Biochemist: The target is a SnoaL-like protein from Alcaligenaceae, possibly a single domain of it, and the binder is a nanobody.

Target: MSESVSPQERYKMIARWFEQLTLKSLDTIDTIYSPSAAFSDPFNDVVGIDRVKAVYAHMFATLDNPRFVLDRILTEDMSAFVLWTFEFQLSGQSHRIAGVTHFELDDHGLVTLHRDYWDAAKQVYEKVPLLGPVLRWLRKRMSA

Starting nanobody: EVQLVESGGGLVQAGGSLRLSCVASGITISGDLMAWYRQPPGNERDWVATIVRSRTNYADSVKGRFTVSRDNAKNTLYLQMNSLEPEDTATYYCWDWRRRIWGQGTLVTVSS

Computed backbone of the complex, before any changes:
């Protein structure tokens, strides 16, 4: 047994939280994020845990069966890069988005930076020949 | 010296209850991010529950059955385990993020 807790152990716990995430379990978001956390993805750029919570609440309100599958966690000190697949249904069709999240932890073990990287053009625009309204809907819906 | 010392493990029949304690010395744990992990025989260590200040979070496999709490006056973290199942058999560890330390572990065996 290791004598010290590594950041990788904390990130495994964080990953478990995301894989188990439901609208109800979102109430425990303050066990994951700092109150002042910065969050960004292709549709959102917000600061503050209440706004981060709103991004996830909006996800559950607008997508059917949203689900994260965490593929790999790469850590270096307080930083991590987590490879994931996000699955959901929209308008009766299944979708998968592959991406990476850059996380930073503060001294209290809470996430202070959450930055998602994924290809909105390939993963969204190219798969949607008739969905200008859907792109506007997604952009507005993902903007907290 | 900074230490976390778990106690309260033992043999219990399925359906029973146990309360684990993790006593901290050399640090004050008030408000710290702390957690319980468990390591089943022959398996990897797995997350059980987290506490940050007064907020708690649980792995799905224990939700509704286990409760984590902290007594700041006694500098002690607790894990109340109810409705125990044989699958809960493991060595249980506490850890503290601020000092990056694990406890030594306490064995829980649940017989059917």

Where is the site?

Structural biologist: It spans the target's N-terminal tail around Val5, helical residues including Arg10, Met13, Arg16, Asp30 and Thr31, and the stretch from Leu105 to Leu110. Both chains are numbered sequentially. All structures and binding outcomes here are computed predictions, not measurements.

Biochemist: What about the nanobody changes p.Ala35Asn in CDR1 and p.Thr56Ser in CDR2?

Structural biologist: Ala35 grazes target Met13, and Thr56 grazes Thr28 and Thr31. The candidate ranks lower, with no reliable placement. A polar amide may suit methionine poorly, but neither change is isolated.

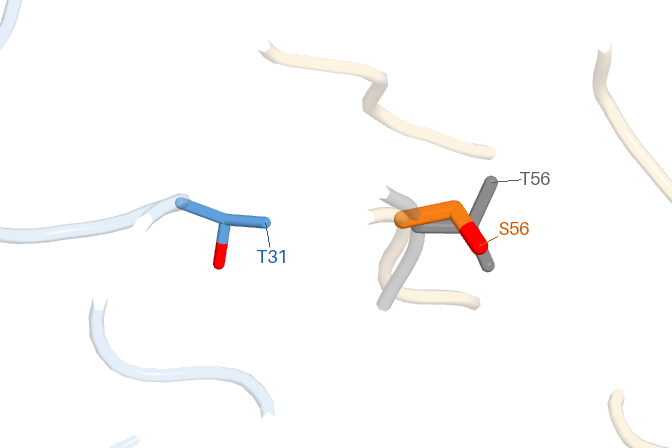
The p.Thr56Ser change near target Thr31, with the old side chain gray, the new one orange and the target blue. These views use one predicted model apiece and draw its polar contacts as dashes; the text follows the consensus of the predictions, so the two can differ.

Biochemist: And p.Thr50Trp in CDR2?

Structural biologist: Thr50 rests against target Met13. The change is predicted to be very damaging, leaving the binding mode uncertain. An indole may need more room than this spot offers.

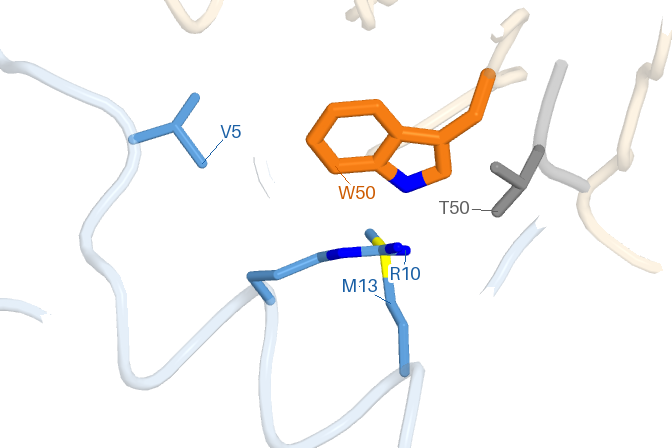
The p.Thr50Trp change with target Val5, Arg10 and Met13.

Biochemist: What do p.Arg99Ser and p.Ile101Thr do in CDR3?

Structural biologist: Arg99 has no lasting target contact, and Ile101 brushes target Val5. Together they give a predicted gain, and this candidate becomes the parent. Ser99 stays clear and Thr101 still brushes Val5, so the contacts don't explain it.

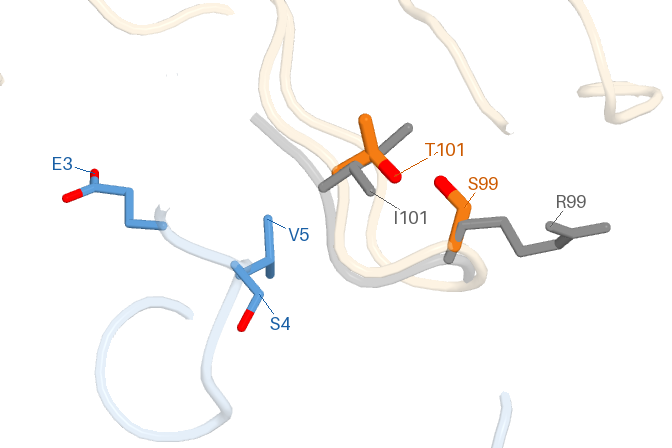
The p.Ile101Thr and p.Arg99Ser changes with target Glu3, Ser4 and Val5.

Biochemist: How about p.Ala35Phe?

Structural biologist: Ala35 only just reaches target Met13. The candidate ranks far lower and has no dependable pose. Phenylalanine suits methionine chemically, but this parent may not accommodate the ring.

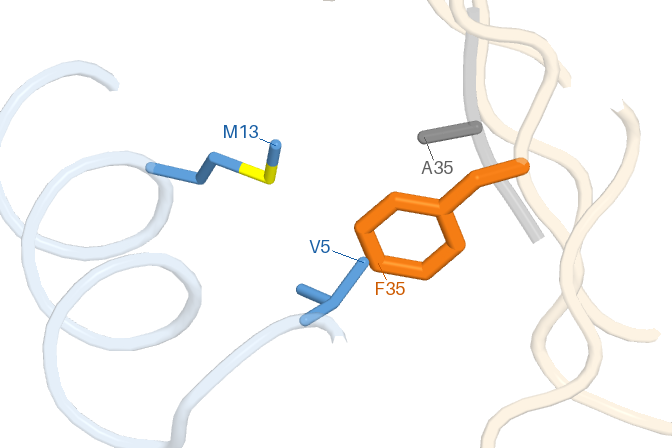
The p.Ala35Phe change with target Val5 and Met13.

Biochemist: And p.Arg55Lys in CDR2?

Structural biologist: Arg55 lies against target Asp30, forms a salt bridge with it and hydrogen-bonds to Asp27's backbone. Lysine is predicted to be advantageous and is carried forward. It keeps both Asp30 interactions but drops the hydrogen bond. Positive charge suits this acidic patch, though why lysine beats arginine is unclear.

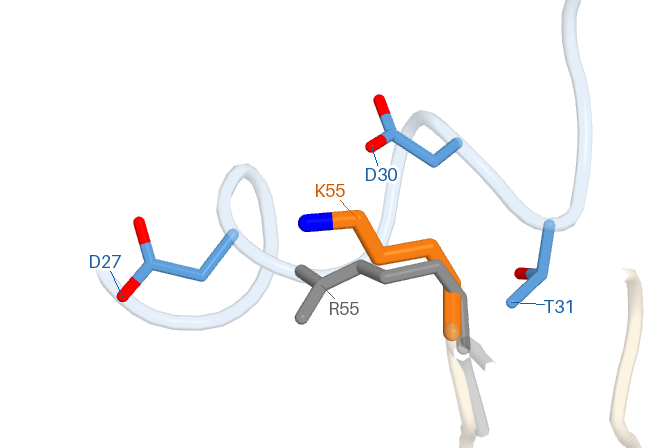
The p.Arg55Lys change with target Asp27, Asp30 and Thr31.

Biochemist: What happens with p.Arg98Leu in CDR3?

Structural biologist: Arg98 hydrogen-bonds to target His108 in the starting design but has no consistent contact in this parent. The change is predicted to be tolerated, ranking about level, so the parent stays. Leucine skims Asp107 and His108, probably too lightly to matter.

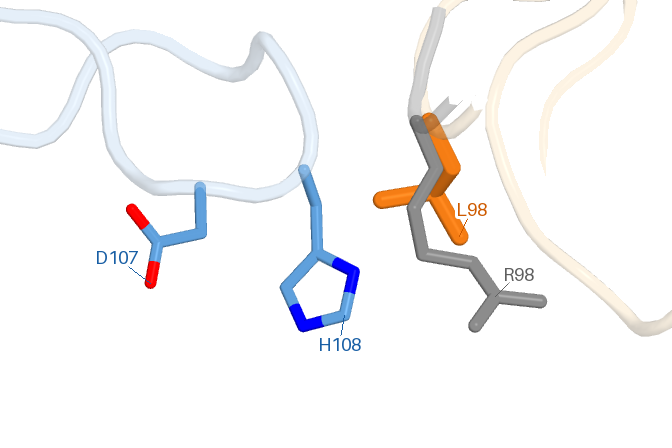
The p.Arg98Leu change with target Asp107 and His108.

Biochemist: Take p.Lys55His with p.Trp97His.

Structural biologist: Lys55 pairs with target Asp30. Trp97, in CDR3, nestles among Val5, Pro7, Arg10, Met78, Leu105, His108 and Gly109, and hydrogen-bonds to Asp107's backbone. The predicted loss is large, and the model cannot place the nanobody with confidence. Histidine is mostly uncharged and smaller than tryptophan, so both sites could suffer.

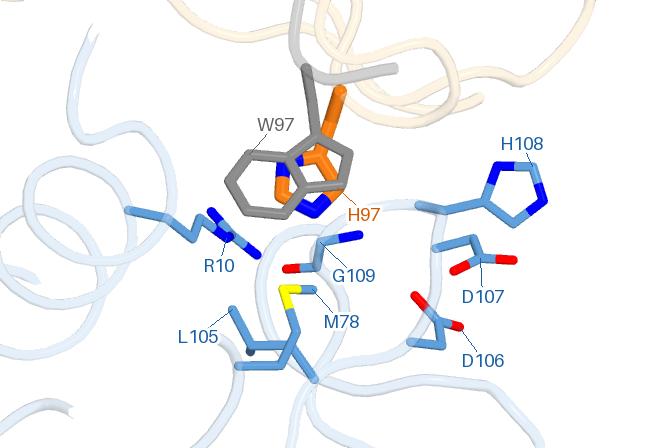
The p.Trp97His change with target residues including Arg10, Met78, Leu105, Asp107 and His108.

Biochemist: And p.Leu33Tyr with p.Trp97Tyr?

Structural biologist: Leu33, in CDR1, sits against target Arg10 and Gly109, both also touched by Trp97. By the model, this candidate is much less likely to bind, and its pose is unresolved. Tyrosine might crowd position 33 or fail to replace the broad indole at 97.

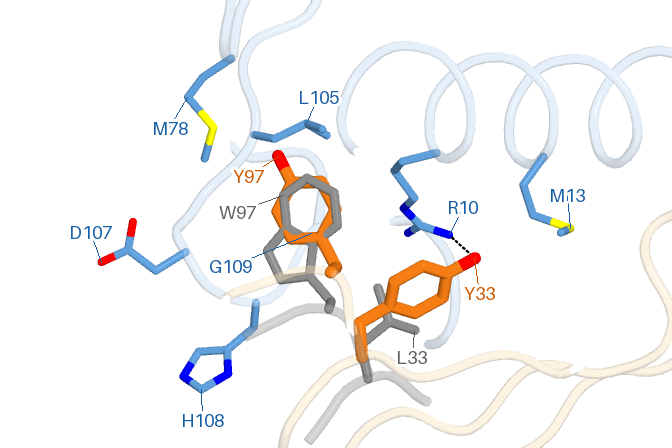
The p.Trp97Tyr and p.Leu33Tyr changes with target residues including Arg10, Met78 and Gly109.

Biochemist: What about p.Val52Phe in CDR2?

Structural biologist: Val52 touches target Thr31. The candidate ranks lower. The ring keeps Thr31 and adds Leu110, while nanobody Asn57 gains hydrogen bonds to Thr28 and Thr31, and Lys55 gains one to Asp27's backbone. But Lys55 no longer lies against Asp30, suggesting that the bulk shifts the loop unfavorably.

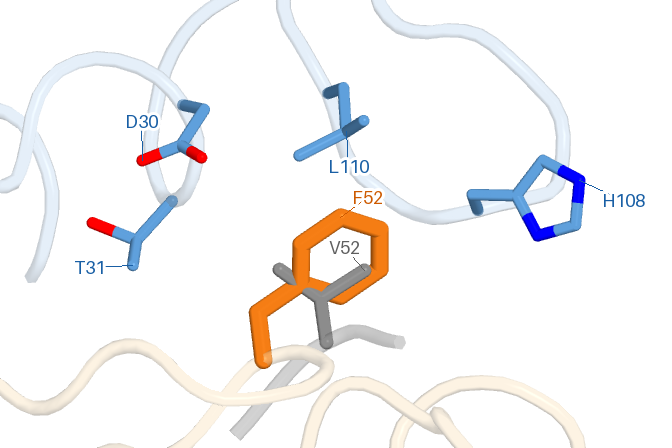
The p.Val52Phe change with target Asp30, Thr31, His108 and Leu110.

Biochemist: How do p.Lys55Ile and p.Arg100Ser fare?

Structural biologist: Lys55 makes the salt bridge to target Asp30. Arg100, in CDR3, leans on Val5 and shares a backbone-to-backbone hydrogen bond with it. The pair is predicted to destabilize the complex severely, and no trustworthy pose emerges. Isoleucine cannot pair with aspartate, and serine offers less packing surface; either might be responsible.

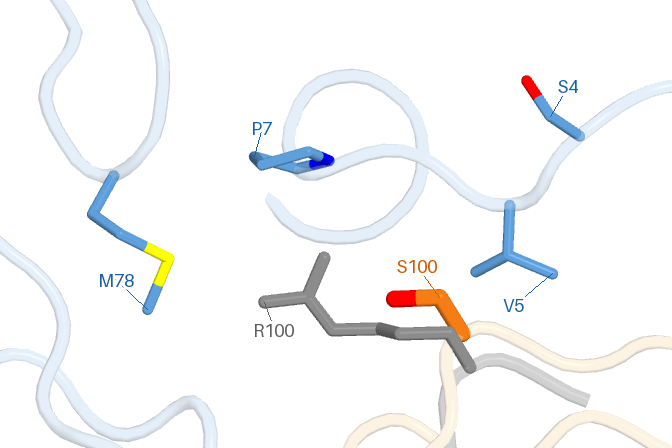
The p.Arg100Ser change with target Ser4, Val5, Pro7 and Met78.

Biochemist: And p.Ala35Gly with p.Arg100His?

Structural biologist: Ala35 lightly meets target Met13, and Arg100 holds Val5. This is a large predicted loss, with the docking uncertain. Glycine may loosen the nanobody's strand, or histidine may fit poorly along the target's tail.

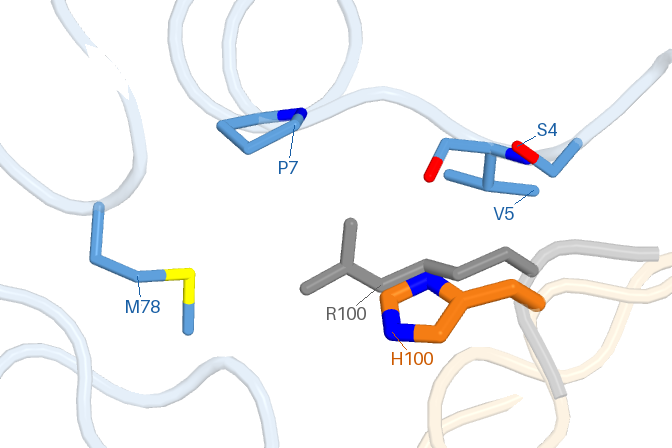
The p.Arg100His change with target Ser4, Val5, Pro7 and Met78.

Biochemist: Consider p.Leu33Glu, p.Val52Lys and p.Lys55Tyr together.

Structural biologist: Leu33 contacts target Arg10 and Gly109, Val52 contacts Thr31, and Lys55 pairs with Asp30. The candidate ranks far lower, without a credible pose. Charging two nonpolar contact positions while removing a salt bridge is plausibly costly, but the effects cannot be separated.

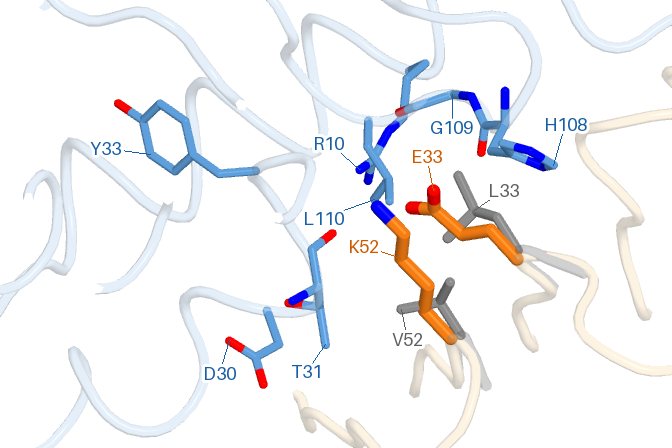
The p.Leu33Glu and p.Val52Lys changes, laid onto the parent's pose, with target residues including Arg10, Thr31 and Gly109.

Biochemist: What about p.Ala35Phe, p.Asn57Asp and p.Arg98Leu?

Structural biologist: Ala35 grazes target Met13, Asn57 in CDR2 rests on Thr28 and Thr31, and Arg98 has no stable partner. The combination is predicted to stabilize the complex and becomes the parent.

Phe35 fits against Val5 and Met13, Asp57 forms a salt bridge with Arg16, and Leu98 meets His108. In the nanobody framework, Tyr37 reaches Val5 and Arg45 hydrogen-bonds to the backbone of Glu3 and Ser4. Meanwhile Asp46 loses its bridge to Arg16, Trp95 leaves Met13 and Trp97 leaves Pro7.

Alone, Phe35 was predicted to be very damaging and Leu98 neutral, so context matters. Perhaps Asp57 favors a shifted pose that admits the ring, but no candidate tests it singly.

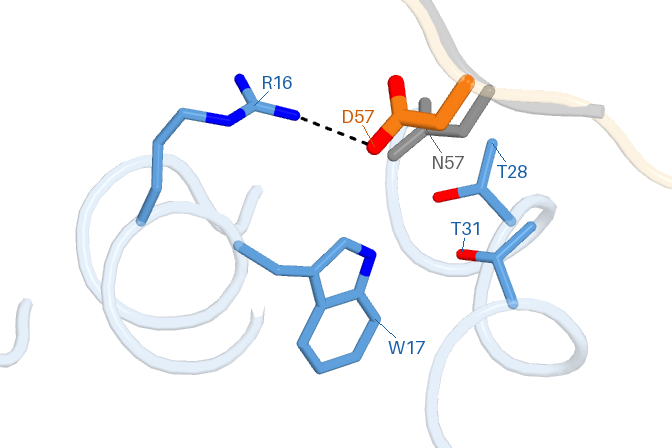
The p.Asn57Asp change with target Arg16, Trp17, Thr28 and Thr31.

Biochemist: And p.Val52Phe on this parent?

Structural biologist: Val52 now touches both target Thr31 and Leu110. The change is predicted to be very damaging. The ring reaches only those same partners. Nanobody Lys55 adds Thr28 and Thr31 and Trp97 adds Ser6, but Leu33 loses Gly109, Tyr37 loses Met13 and Thr50 loses Thr31. Again, the bulk seems to displace neighbors.

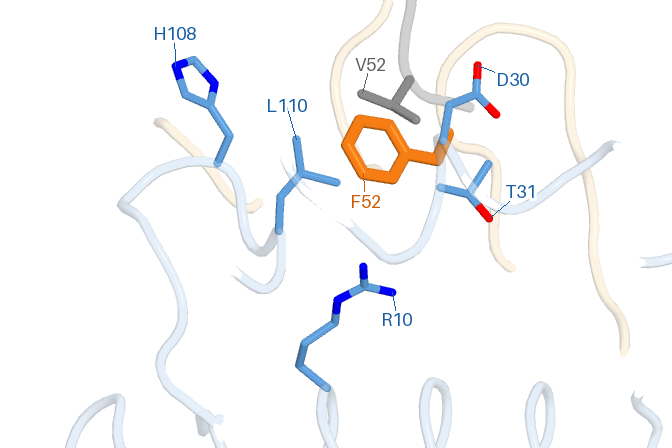
The p.Val52Phe change with target Arg10, Asp30, Thr31, His108 and Leu110.

Biochemist: What of p.Thr50Tyr, p.Lys55Tyr and p.Asp57Asn?

Structural biologist: Thr50 touches target Thr31, Lys55 lies against Asp30, and Asp57 pairs with Arg16. The candidate ranks far lower. Tyr50 meets Met13, Tyr55 shifts to Thr28 and Thr31, and Asn57 only brushes Arg16. Nanobody Arg53 gains contacts with Asp30, but Tyr37 loses Met13, and Arg45 loses its Ser4 hydrogen bond and Glu9 salt bridge. The new packing probably cannot repay the lost charge pairs.

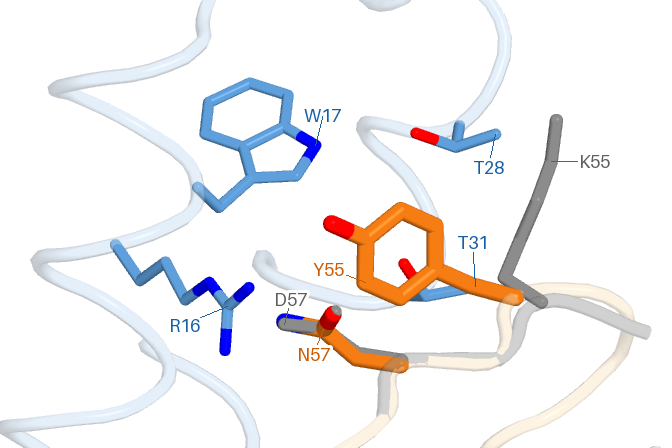
The p.Lys55Tyr and p.Asp57Asn changes, with the parent laid onto the new pose, near target Arg16, Trp17, Thr28 and Thr31.

Biochemist: And p.Lys55Asn with p.Arg100Val?

Structural biologist: Lys55 contacts target Asp30, while Arg100 only skims Ser4, Val5 and Met78. The model finds binding much less likely and settles on no convincing pose. Losing positive charge near Asp30 may contribute, as may a branched valine in CDR3.

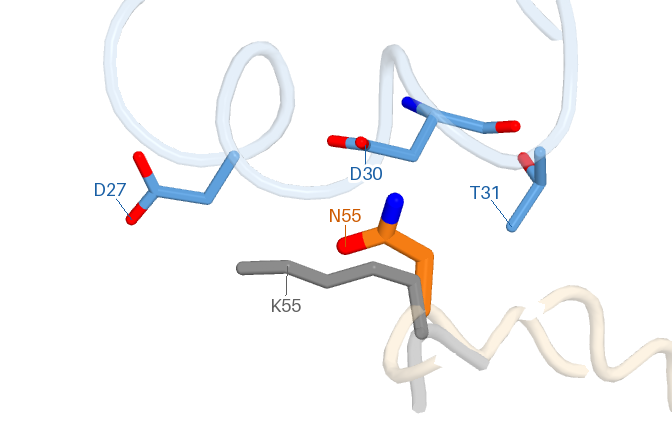
The p.Lys55Asn change, laid onto the parent's pose, with target Asp27, Asp30 and Thr31.

Biochemist: Which design is best overall?

Structural biologist: The one carrying p.Ala35Phe, p.Arg55Lys, p.Asn57Asp, p.Arg98Leu, p.Arg99Ser and p.Ile101Thr. It ranks far higher than the start, with a confidently predicted interface.

Final nanobody: EVQLVESGGGLVQAGGSLRLSCVASGITISGDLMFWYRQPPGNERDWVATIVRSKTDYADSVKGRFTVSRDNAKNTLYLQMNSLEPEDTATYYCWDWLSRTWGQGTLVTVSS

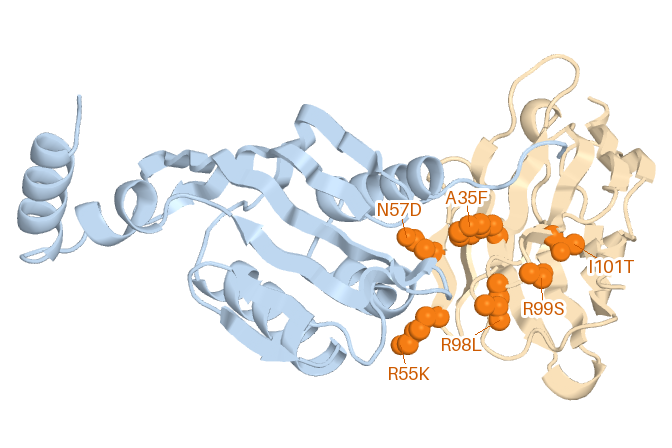
The whole final complex, with the target pale blue, the nanobody pale orange and the changed side chains as orange spheres.

Biochemist: So what does this target want from a binder?

Structural biologist: The predictions favor a nonpolar center with complementary charges around it. Nanobody Trp97 and Leu33 cover target Arg10 and Gly109, with Trp97 also reaching Met78 and His108. Aromatic Tyr37, Trp47, Trp95 and Trp102 cover Met13 and the N-terminal tail between them, and Phe35 fits there when accompanied by Asp57 and Leu98. Around the edge, Asp57 faces Arg16, Arg45 faces Glu9, and Arg53 and Lys55 face Asp30.

They favor compact side chains at 50 and 52, so avoid aromatic rings there. Every candidate that removes the positive charge at 55, or replaces Leu33, Trp97 or Arg100, also ranks far lower, although each carries more than one change.